Student: The target is an IPExxxVDY family protein from Tenacibaculum maritimum: MQKYSLEIDDFSEPDYVLIGIHTALEDYKFTYLLNRKLKIQLSRANFDLDFHSNNNKAIFPVYQYIDEKLDHKWSLVSNIYREISIPKEKGLFKESDSITYLISEKKKVDFLLKLEGGFDYEFIVKTIEYINKIKQVVTSYQIEVGSLKSKEFLIF

The starting design is an 83-residue minibinder: SEMEKILKRGEAALAFYNEVKAKMIERGLSESMVKRGDFLKDEFFKSFERKKNDLSKIPVLKRVLKNFVLSLMLMLKKVLASN

In silico complex, binder last:
């Protein structure tokens, strides 16, 4: 066995599960319903995902729950940031929305739920079923992380 | 032992984070990026300190180490891409 198989380790998928969720709820309301349905305690993290591009910025609040007994970590983040641009100094003729996606490959996903731990397939399926039972959730499903080009935006 | 190897790799990962953090600050990356990195480092450190004497936790330590190192490599890639 060659230890030079670092490329094999580099090709290994991250050891977390990503769930995409479609809902029109605001982050604080959805977090509350999610906590009740899944019996977890997501709370606002002490950092945001903060991105800058020229005169545009995008800020994504992060909610996290760490279960030290089970060695599980749950993270919830909005996939969408909307900012209303202030008209330029010439006047007040136009107002424009600026929309930034955290994972631009999944523009229809409103929230991303990241699970870190030794979760088996049955637990993931049940979790998705519970999320789908929340009245205001349209649908949810597992996202294949290996197919994403935007993995650096999931460092949290 | 296997635990000793994992703990040594954990120490190396923490040293590696300190290097990545110094480069993030040098390149003027945002305070939010540095704060996010510090949060991950603190979680990693707490996990290792709590579990370092429990051999049944070796699989957990391996997972936590892998995820932390992967995060460090992504942060470093972002630092090196900045001018």
């Amino acid at each position: 066995m060659q230890k030079y198989s670092l490329e094999i380790d580099d090709f290994s998928e991250p050891d977390y599960v990503l769930i995409g969720i479609h809902t029109a709820l605001e982050d604080y309301k959805f977090t509350y319903l999610l906590n009740r349905k899944l019996k977890i305690q997501l709370s606002r993290a002490n950092f945001d995902l903060d991105f800058h591009s020229n005169n545009n910025k995008a800020i994504f609040p992060v909610y996290q729950y760490i279960d030290e007994k089970l060695d599980h970590k749950w993270s919830l983040v909005s996939n969408i940031y909307r900012e209303i641009s202030i008209p330029k100094e010439k006047g007040l003729f136009k107002e424009s929305d600026s929309i930034t996606y955290l994972i631009s490959e999944k523009k229809k996903v409103d929230f991303l739920l990241k699970l870190e731990g030794g979760f088996d397939y049955e637990f993931i399926v049940k979790t998705i079923e519970y999320i789908n039972k929340i009245k205001q959730v349209v649908t949810s499903y597992q996202i294949e992380v290996g197919s994403l080009k935007s993995k650096e935006f999931l460092i949290f | 032992s296997e635990m000793e190897k994992i703990l040594k790799r954990g120490e190396a990962a923490l040293a590696f984070y300190n290097e990545v953090k110094a480069k993030m600050i040098e390149r003027g990356l945002s305070e939010s990026m540095v704060k996010r990195g510090d949060f991950l480092k603190d979680e990693f450190f707490k996990s290792f300190e709590r579990k370092k004497n429990d051999l049944s936790k070796i699989p957990v330590l391996k997972r936590v180490l892998k995820n932390f190192v992967l995060s460090l490599m992504l942060m470093l890639k972002k630092v090196l891409a900045s001018n």

What does the site look like?

Tutor: The target offers hydrophobic side chains, including F47, L49, I155 and F156, alongside acidic ones such as D15, D50, E68, D71 and E116, and the basic K73. The binder meets them with helices 2 and 3. All structures and binding effects here are computed, not measured in a laboratory.

Student: What does K8->E do in the binder's helix 1?

Tutor: Predicted binding stays about the same. Neither side chain makes a steady contact with the target, which probably explains why reversing the charge matters so little. The starting design remains the parent, the one on which mutants are built.

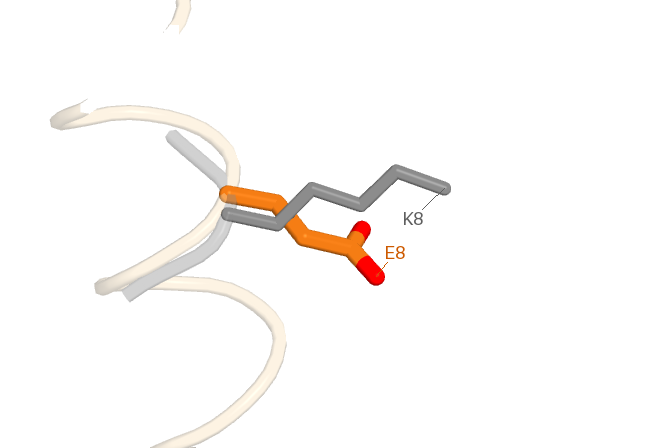
K8->E, with the old side chain gray and the new one orange; target residues, blue in close-ups, are too distant to appear here. Throughout, dashed lines are the polar contacts of just the one model drawn; the text follows the consensus of the predictions, so the two can differ.

Student: And the same reversal in helix 2, K51->E?

Tutor: This mutant is predicted to bind more weakly. The lysine forms salt bridges with target E68 and D71, while glutamate finds no lasting partner. Binder K66 also loses its hydrogen bond to target S12. That acidic pair appears to need a positive charge opposite it.

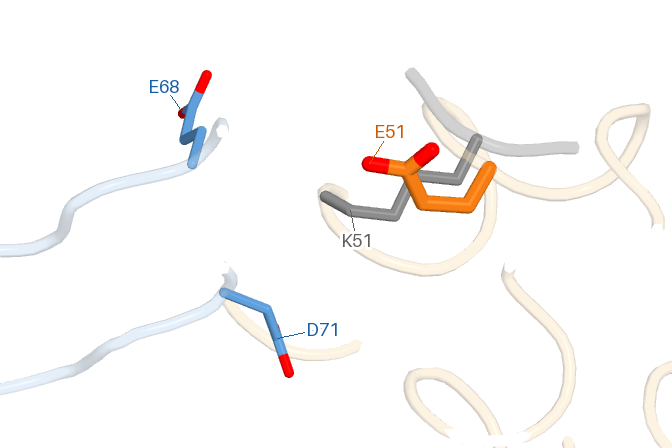
K51->E beside target E68 and D71.

Student: What about L80->I, near the end of helix 3?

Tutor: It performs like the parent in silico. Neither isomer holds a contact. Elsewhere, binder A12 gains packing against target L6, while binder K51, K66 and N67 lose polar links to target E68, S12 and E116, respectively. The substitution is not kept.

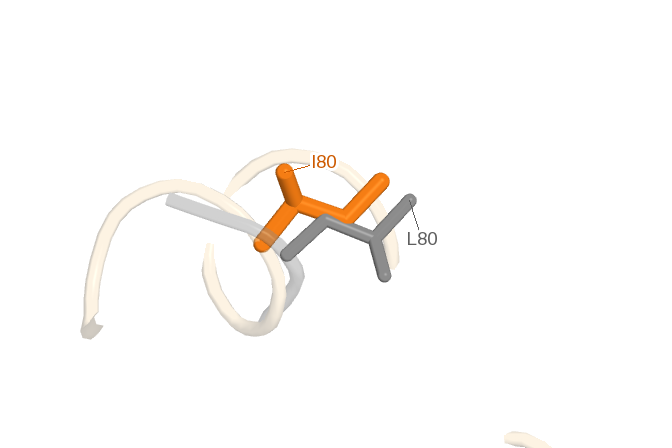
L80->I, with the old binder overlaid on the new pose and no target residue in range.

Student: How does M73->R in helix 3 fare?

Tutor: Predicted binding is essentially unchanged, so the parent stays. Methionine has no steady contact, whereas arginine hydrogen-bonds to the backbone of target L6 and rests against target I8. Binder V69 also reaches that isoleucine, but binder K66 loses its bond to target S12. New contacts do not necessarily bring an advantage.

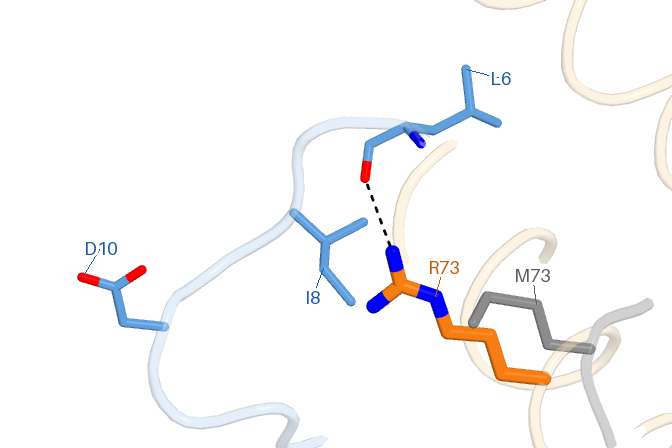
M73->R with target L6, I8 and D10.

Student: What happens with R50->K/N67->E, in helices 2 and 3?

Tutor: The pair comes out level with the parent in silico and is set aside. Lysine preserves the salt bridge from position 50 to target E68, though binder K51 loses its own. Glutamate at 67 keeps the bond to the target D15 backbone and touches target P14, but gives up the bond to target E116 and puts negative charge near both acids. A new bridge from binder K66 to target D15 may compensate.

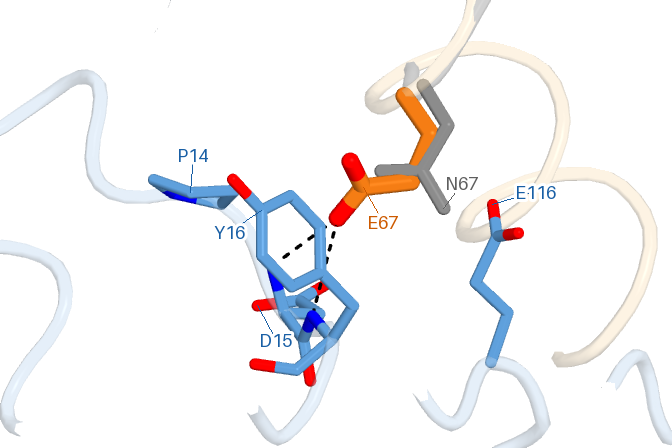
N67->E among target P14, D15, Y16 and E116.

Student: And E43->S/R63->L, in the same two helices?

Tutor: It underperforms by a wide margin in silico. In the parent, E43 lies against target I66 and K73 and forms a salt bridge with the latter, while R63 lies against target D15 and G117. The mutant cannot be placed reliably on the target, so its contacts are unknown. Losing these long, charged side chains plausibly removes important support, but neither substitution can be blamed alone.

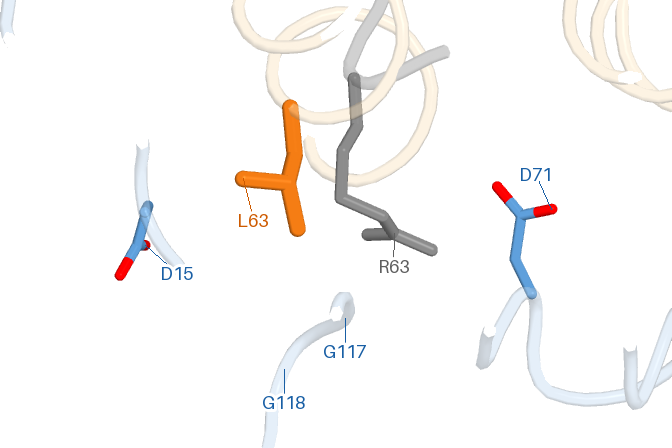
R63->L with target D15, D71, G117 and G118.

Student: What does L40->F do in helix 2?

Tutor: The mutant is predicted to bind more weakly. Leucine sits against target F156, whereas phenylalanine meets target I155 instead, and binder N67 loses its hydrogen bond to target E116. Both side chains are hydrophobic, so shape is the likelier issue.

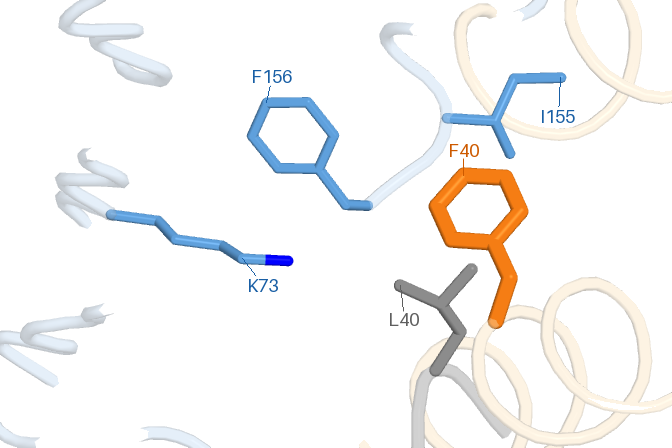
L40->F near target K73, I155 and F156.

Student: How about E43->D/K57->D, in helices 2 and 3?

Tutor: It underperforms the parent in silico. The shorter acid at 43 keeps the salt bridge to target K73 but loses the packing against it and target I66. At 57, attraction to target D71 gives way to neighbouring negative charges. Binder K51 and N67 also lose links to target E68 and E116. Gains elsewhere, including a bridge from binder R9 to target D10, apparently fall short. Either substitution could be responsible.

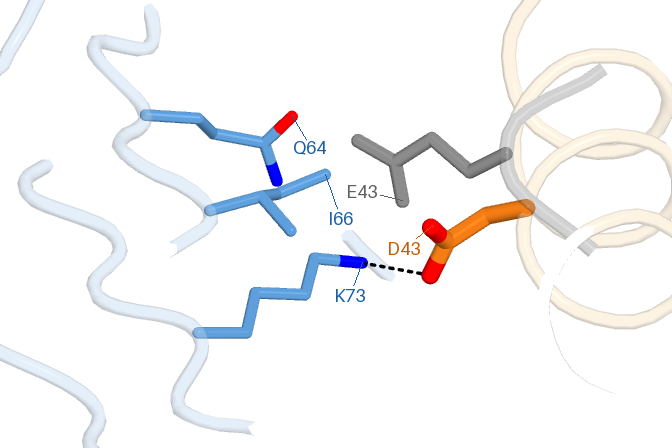
E43->D with target Q64, I66 and K73.

Student: What comes of S71->A in helix 3?

Tutor: This mutant is predicted to bind far more tightly and becomes the parent. Serine and alanine both only graze target I155, but the pose shifts. Binder L70 now packs against that isoleucine, and binder R63 moves from target G117 to E116. Hydrogen bonds to target S12 and the target D15 backbone are lost. Alanine favors helices and may suit a hydrophobic neighbour better, though its own contact does not explain so large a gain.

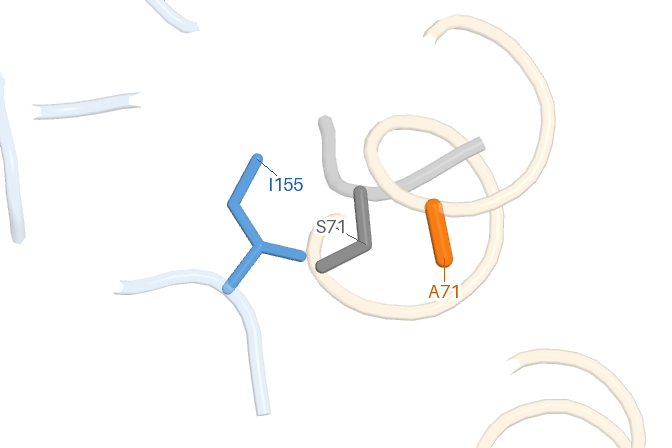
S71->A next to target I155.

Student: On that parent, what does S32->N/F39->S do in helix 2?

Tutor: It outperforms the parent in silico, so both substitutions are carried forward with S71->A. Asparagine keeps serine's hydrogen bond to the target D48 backbone and its contact with target D50, adding packing against the former and a hydrogen bond to the latter. Serine at 39 still touches target F47 but no longer reaches target Q64. Binder E43 gains packing against target I66, and binder K66 a bridge to target D15. The amide's extra bonding may help, but the two substitutions are not separated.

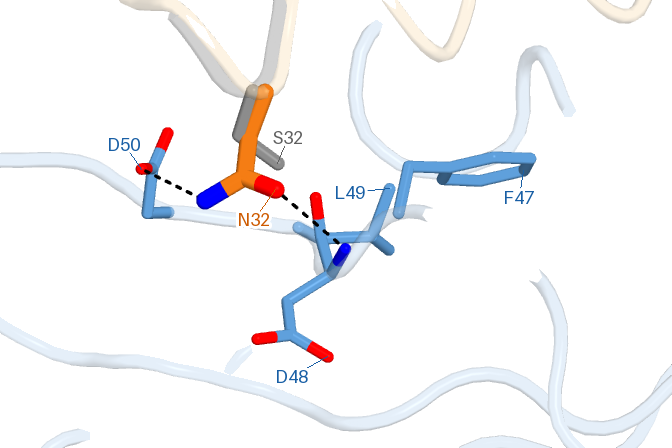
S32->N with target F47, D48, L49 and D50.

Student: What about L7->K/L55->K, in helices 1 and 3?

Tutor: There is no appreciable change in predicted binding, and the parent stands. Neither position engages the target steadily before or after, so the added charges seem to have no partner there.

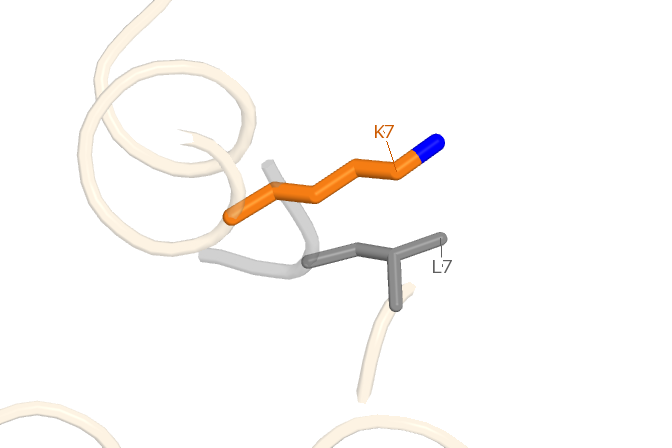
L7->K, with no target residue near enough to draw.

Student: And R63->W in helix 3?

Tutor: It roughly matches the parent in silico. Arginine lies against target D15 and E116 and hydrogen-bonds to the target D71 backbone. Tryptophan lacks that bond but spreads across target K73, E116 and G117, while binder K66 gains contact with target D10. The broad ring may make up for what is lost. Arginine stays.

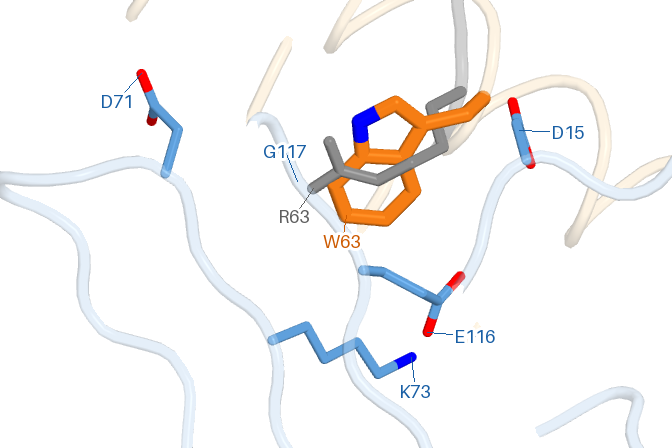
R63->W among target D15, D71, K73, E116 and G117.

Student: How does L76->Y, further along that helix, compare?

Tutor: Predicted binding is much the same, so it is not adopted. Leucine touches target Y4, and tyrosine touches target M1 instead. Binder K66 loses its bridge to target D15, without an evident net cost.

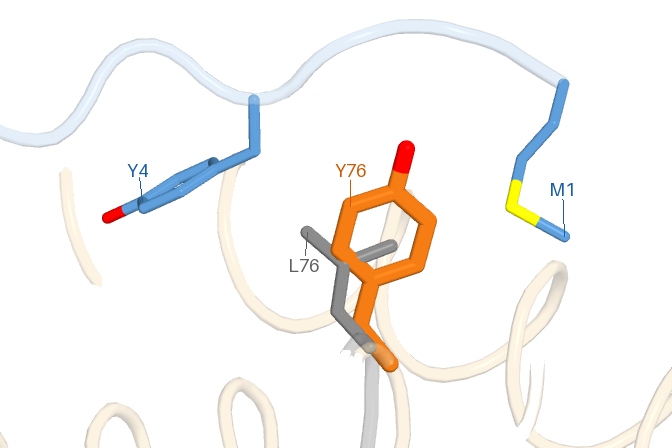
L76->Y beside target M1 and Y4.

Student: What does R63->F do?

Tutor: It is predicted to bind more weakly. Phenylalanine keeps the packing against target D15 and E116 but cannot hydrogen-bond to the target D71 backbone. Tryptophan loses that bond too, so the difference may be that the smaller ring gains nothing in return, such as contact with target K73.

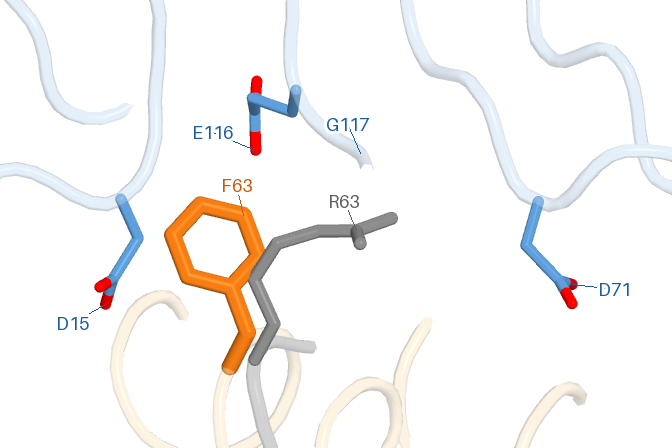
R63->F with target D15, D71, E116 and G117.

Student: And R63->W/L80->I together?

Tutor: The mutant is on a par with the parent in silico. Tryptophan again trades the backbone bond for packing across target K73, E116 and G117. In this parent, L80 touches target M1 and Y4, and isoleucine lets go of both, suggesting that those contacts contribute little.

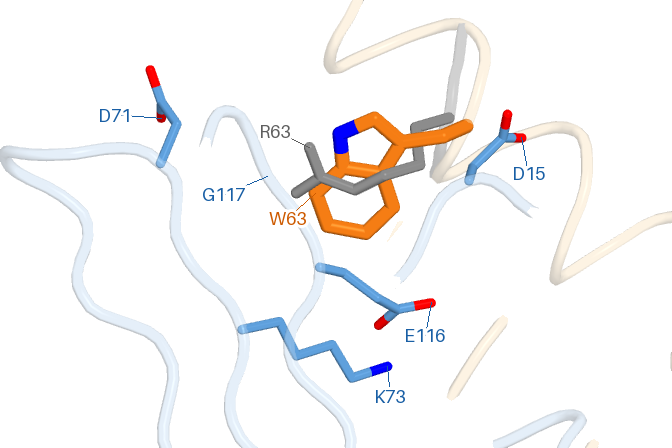
R63->W from R63->W/L80->I, with target D15, D71, K73, E116 and G117.

Student: What about F16->M in helix 1?

Tutor: It makes no real difference to predicted binding. Neither the ring nor the more flexible methionine maintains contact with the target, and the parent is retained.

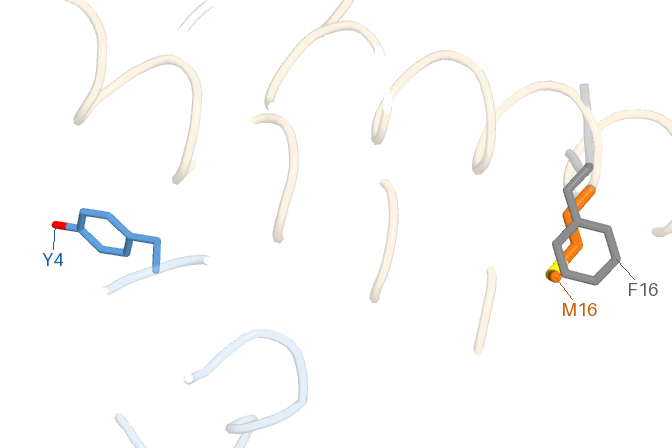
F16->M near target Y4.

Student: How does K8->E/R63->W turn out?

Tutor: It neither outperforms nor underperforms in silico. Position 8 still has no steady partner, and tryptophan covers target K73, E116 and G117 in place of arginine's contacts. This agrees with the neutral result of each substitution alone.

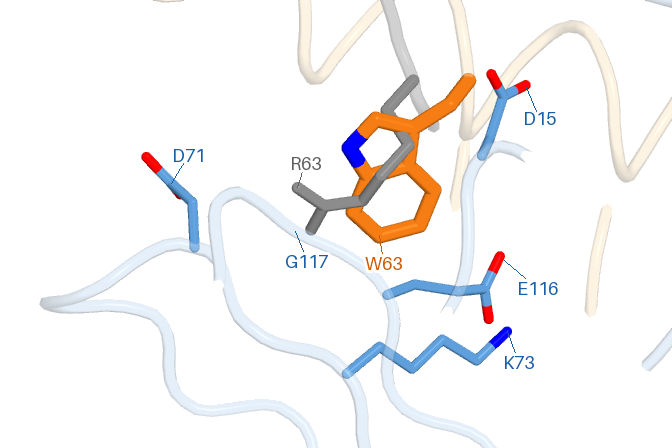
R63->W from K8->E/R63->W, with target D15, D71, K73, E116 and G117.

Student: And F16->L?

Tutor: Predicted binding holds about steady. Leucine, like phenylalanine, makes no persistent target contact. The bridge from binder K66 to target D15 disappears, another hint that it is dispensable.

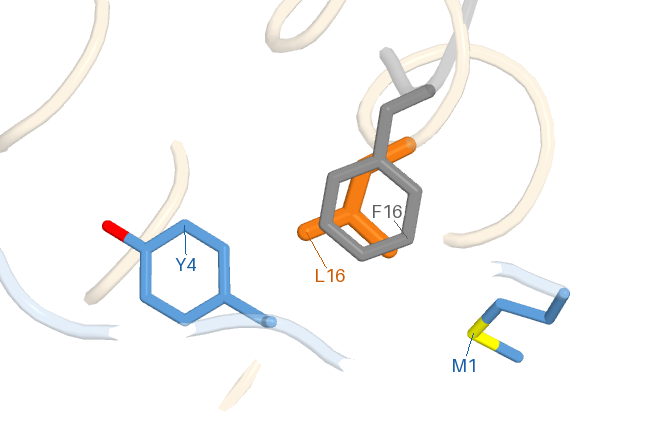
F16->L near target M1 and Y4.

Student: What does L55->K/R63->W give?

Tutor: It roughly ties with the parent in silico and is not kept. Position 55 remains without a lasting contact. Tryptophan meets target K73 and E116, dropping arginine's links to target D15 and D71, and binder R36 loses a hydrogen bond to the target I155 backbone.

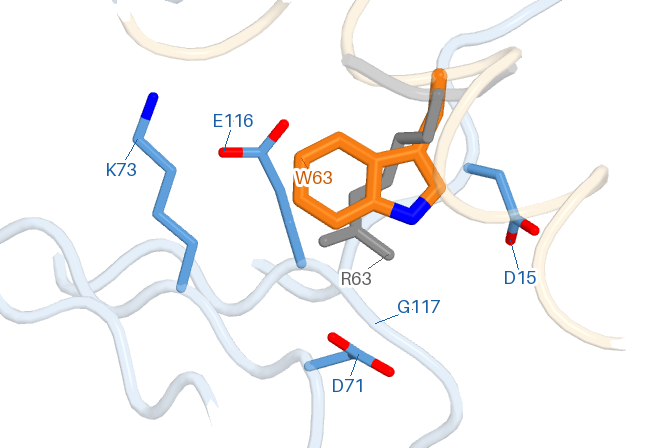
R63->W from L55->K/R63->W, with target D15, D71, K73, E116 and G117.

Student: Which design is best overall?

Tutor: The one carrying S32->N/F39->S/S71->A. Its interface is modelled with confidence, and it is predicted to bind far more tightly than the start: SEMEKILKRGEAALAFYNEVKAKMIERGLSENMVKRGDSLKDEFFKSFERKKNDLSKIPVLKRVLKNFVLALMLMLKKVLASN

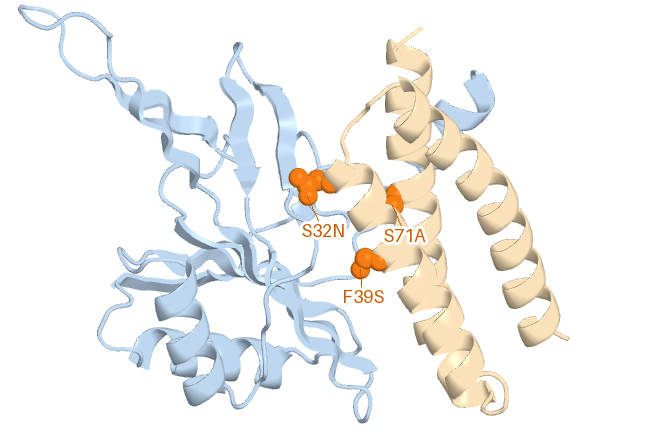
The final complex, with the target pale blue, the binder pale orange and the side chains that differ from the start as orange spheres.

Student: So what does this target want from a binder?

Tutor: The predictions favor positive side chains at binder positions 50, 51 and 57, facing target E68 and D71, and glutamate at 43, facing target K73. They favor leucine at 40 against target F156, and alanine over serine at 71. In the best model, binder L70 and L74 cover target I155, and binder R36 lies across target F47, L49 and F156. Asparagine at 32, bonding to target D48 and D50, is favored together with serine at 39. Position 63 appears to need a large side chain with reach, either arginine or tryptophan.

The predictions argue against glutamate at 51, phenylalanine at 40 or 63, and the pairs that shorten E43 while replacing K57 with an acid or R63 with leucine. The substitutions tried at 7, 8, 16, 55, 73, 76 and 80 are tolerated but offer no predicted gain.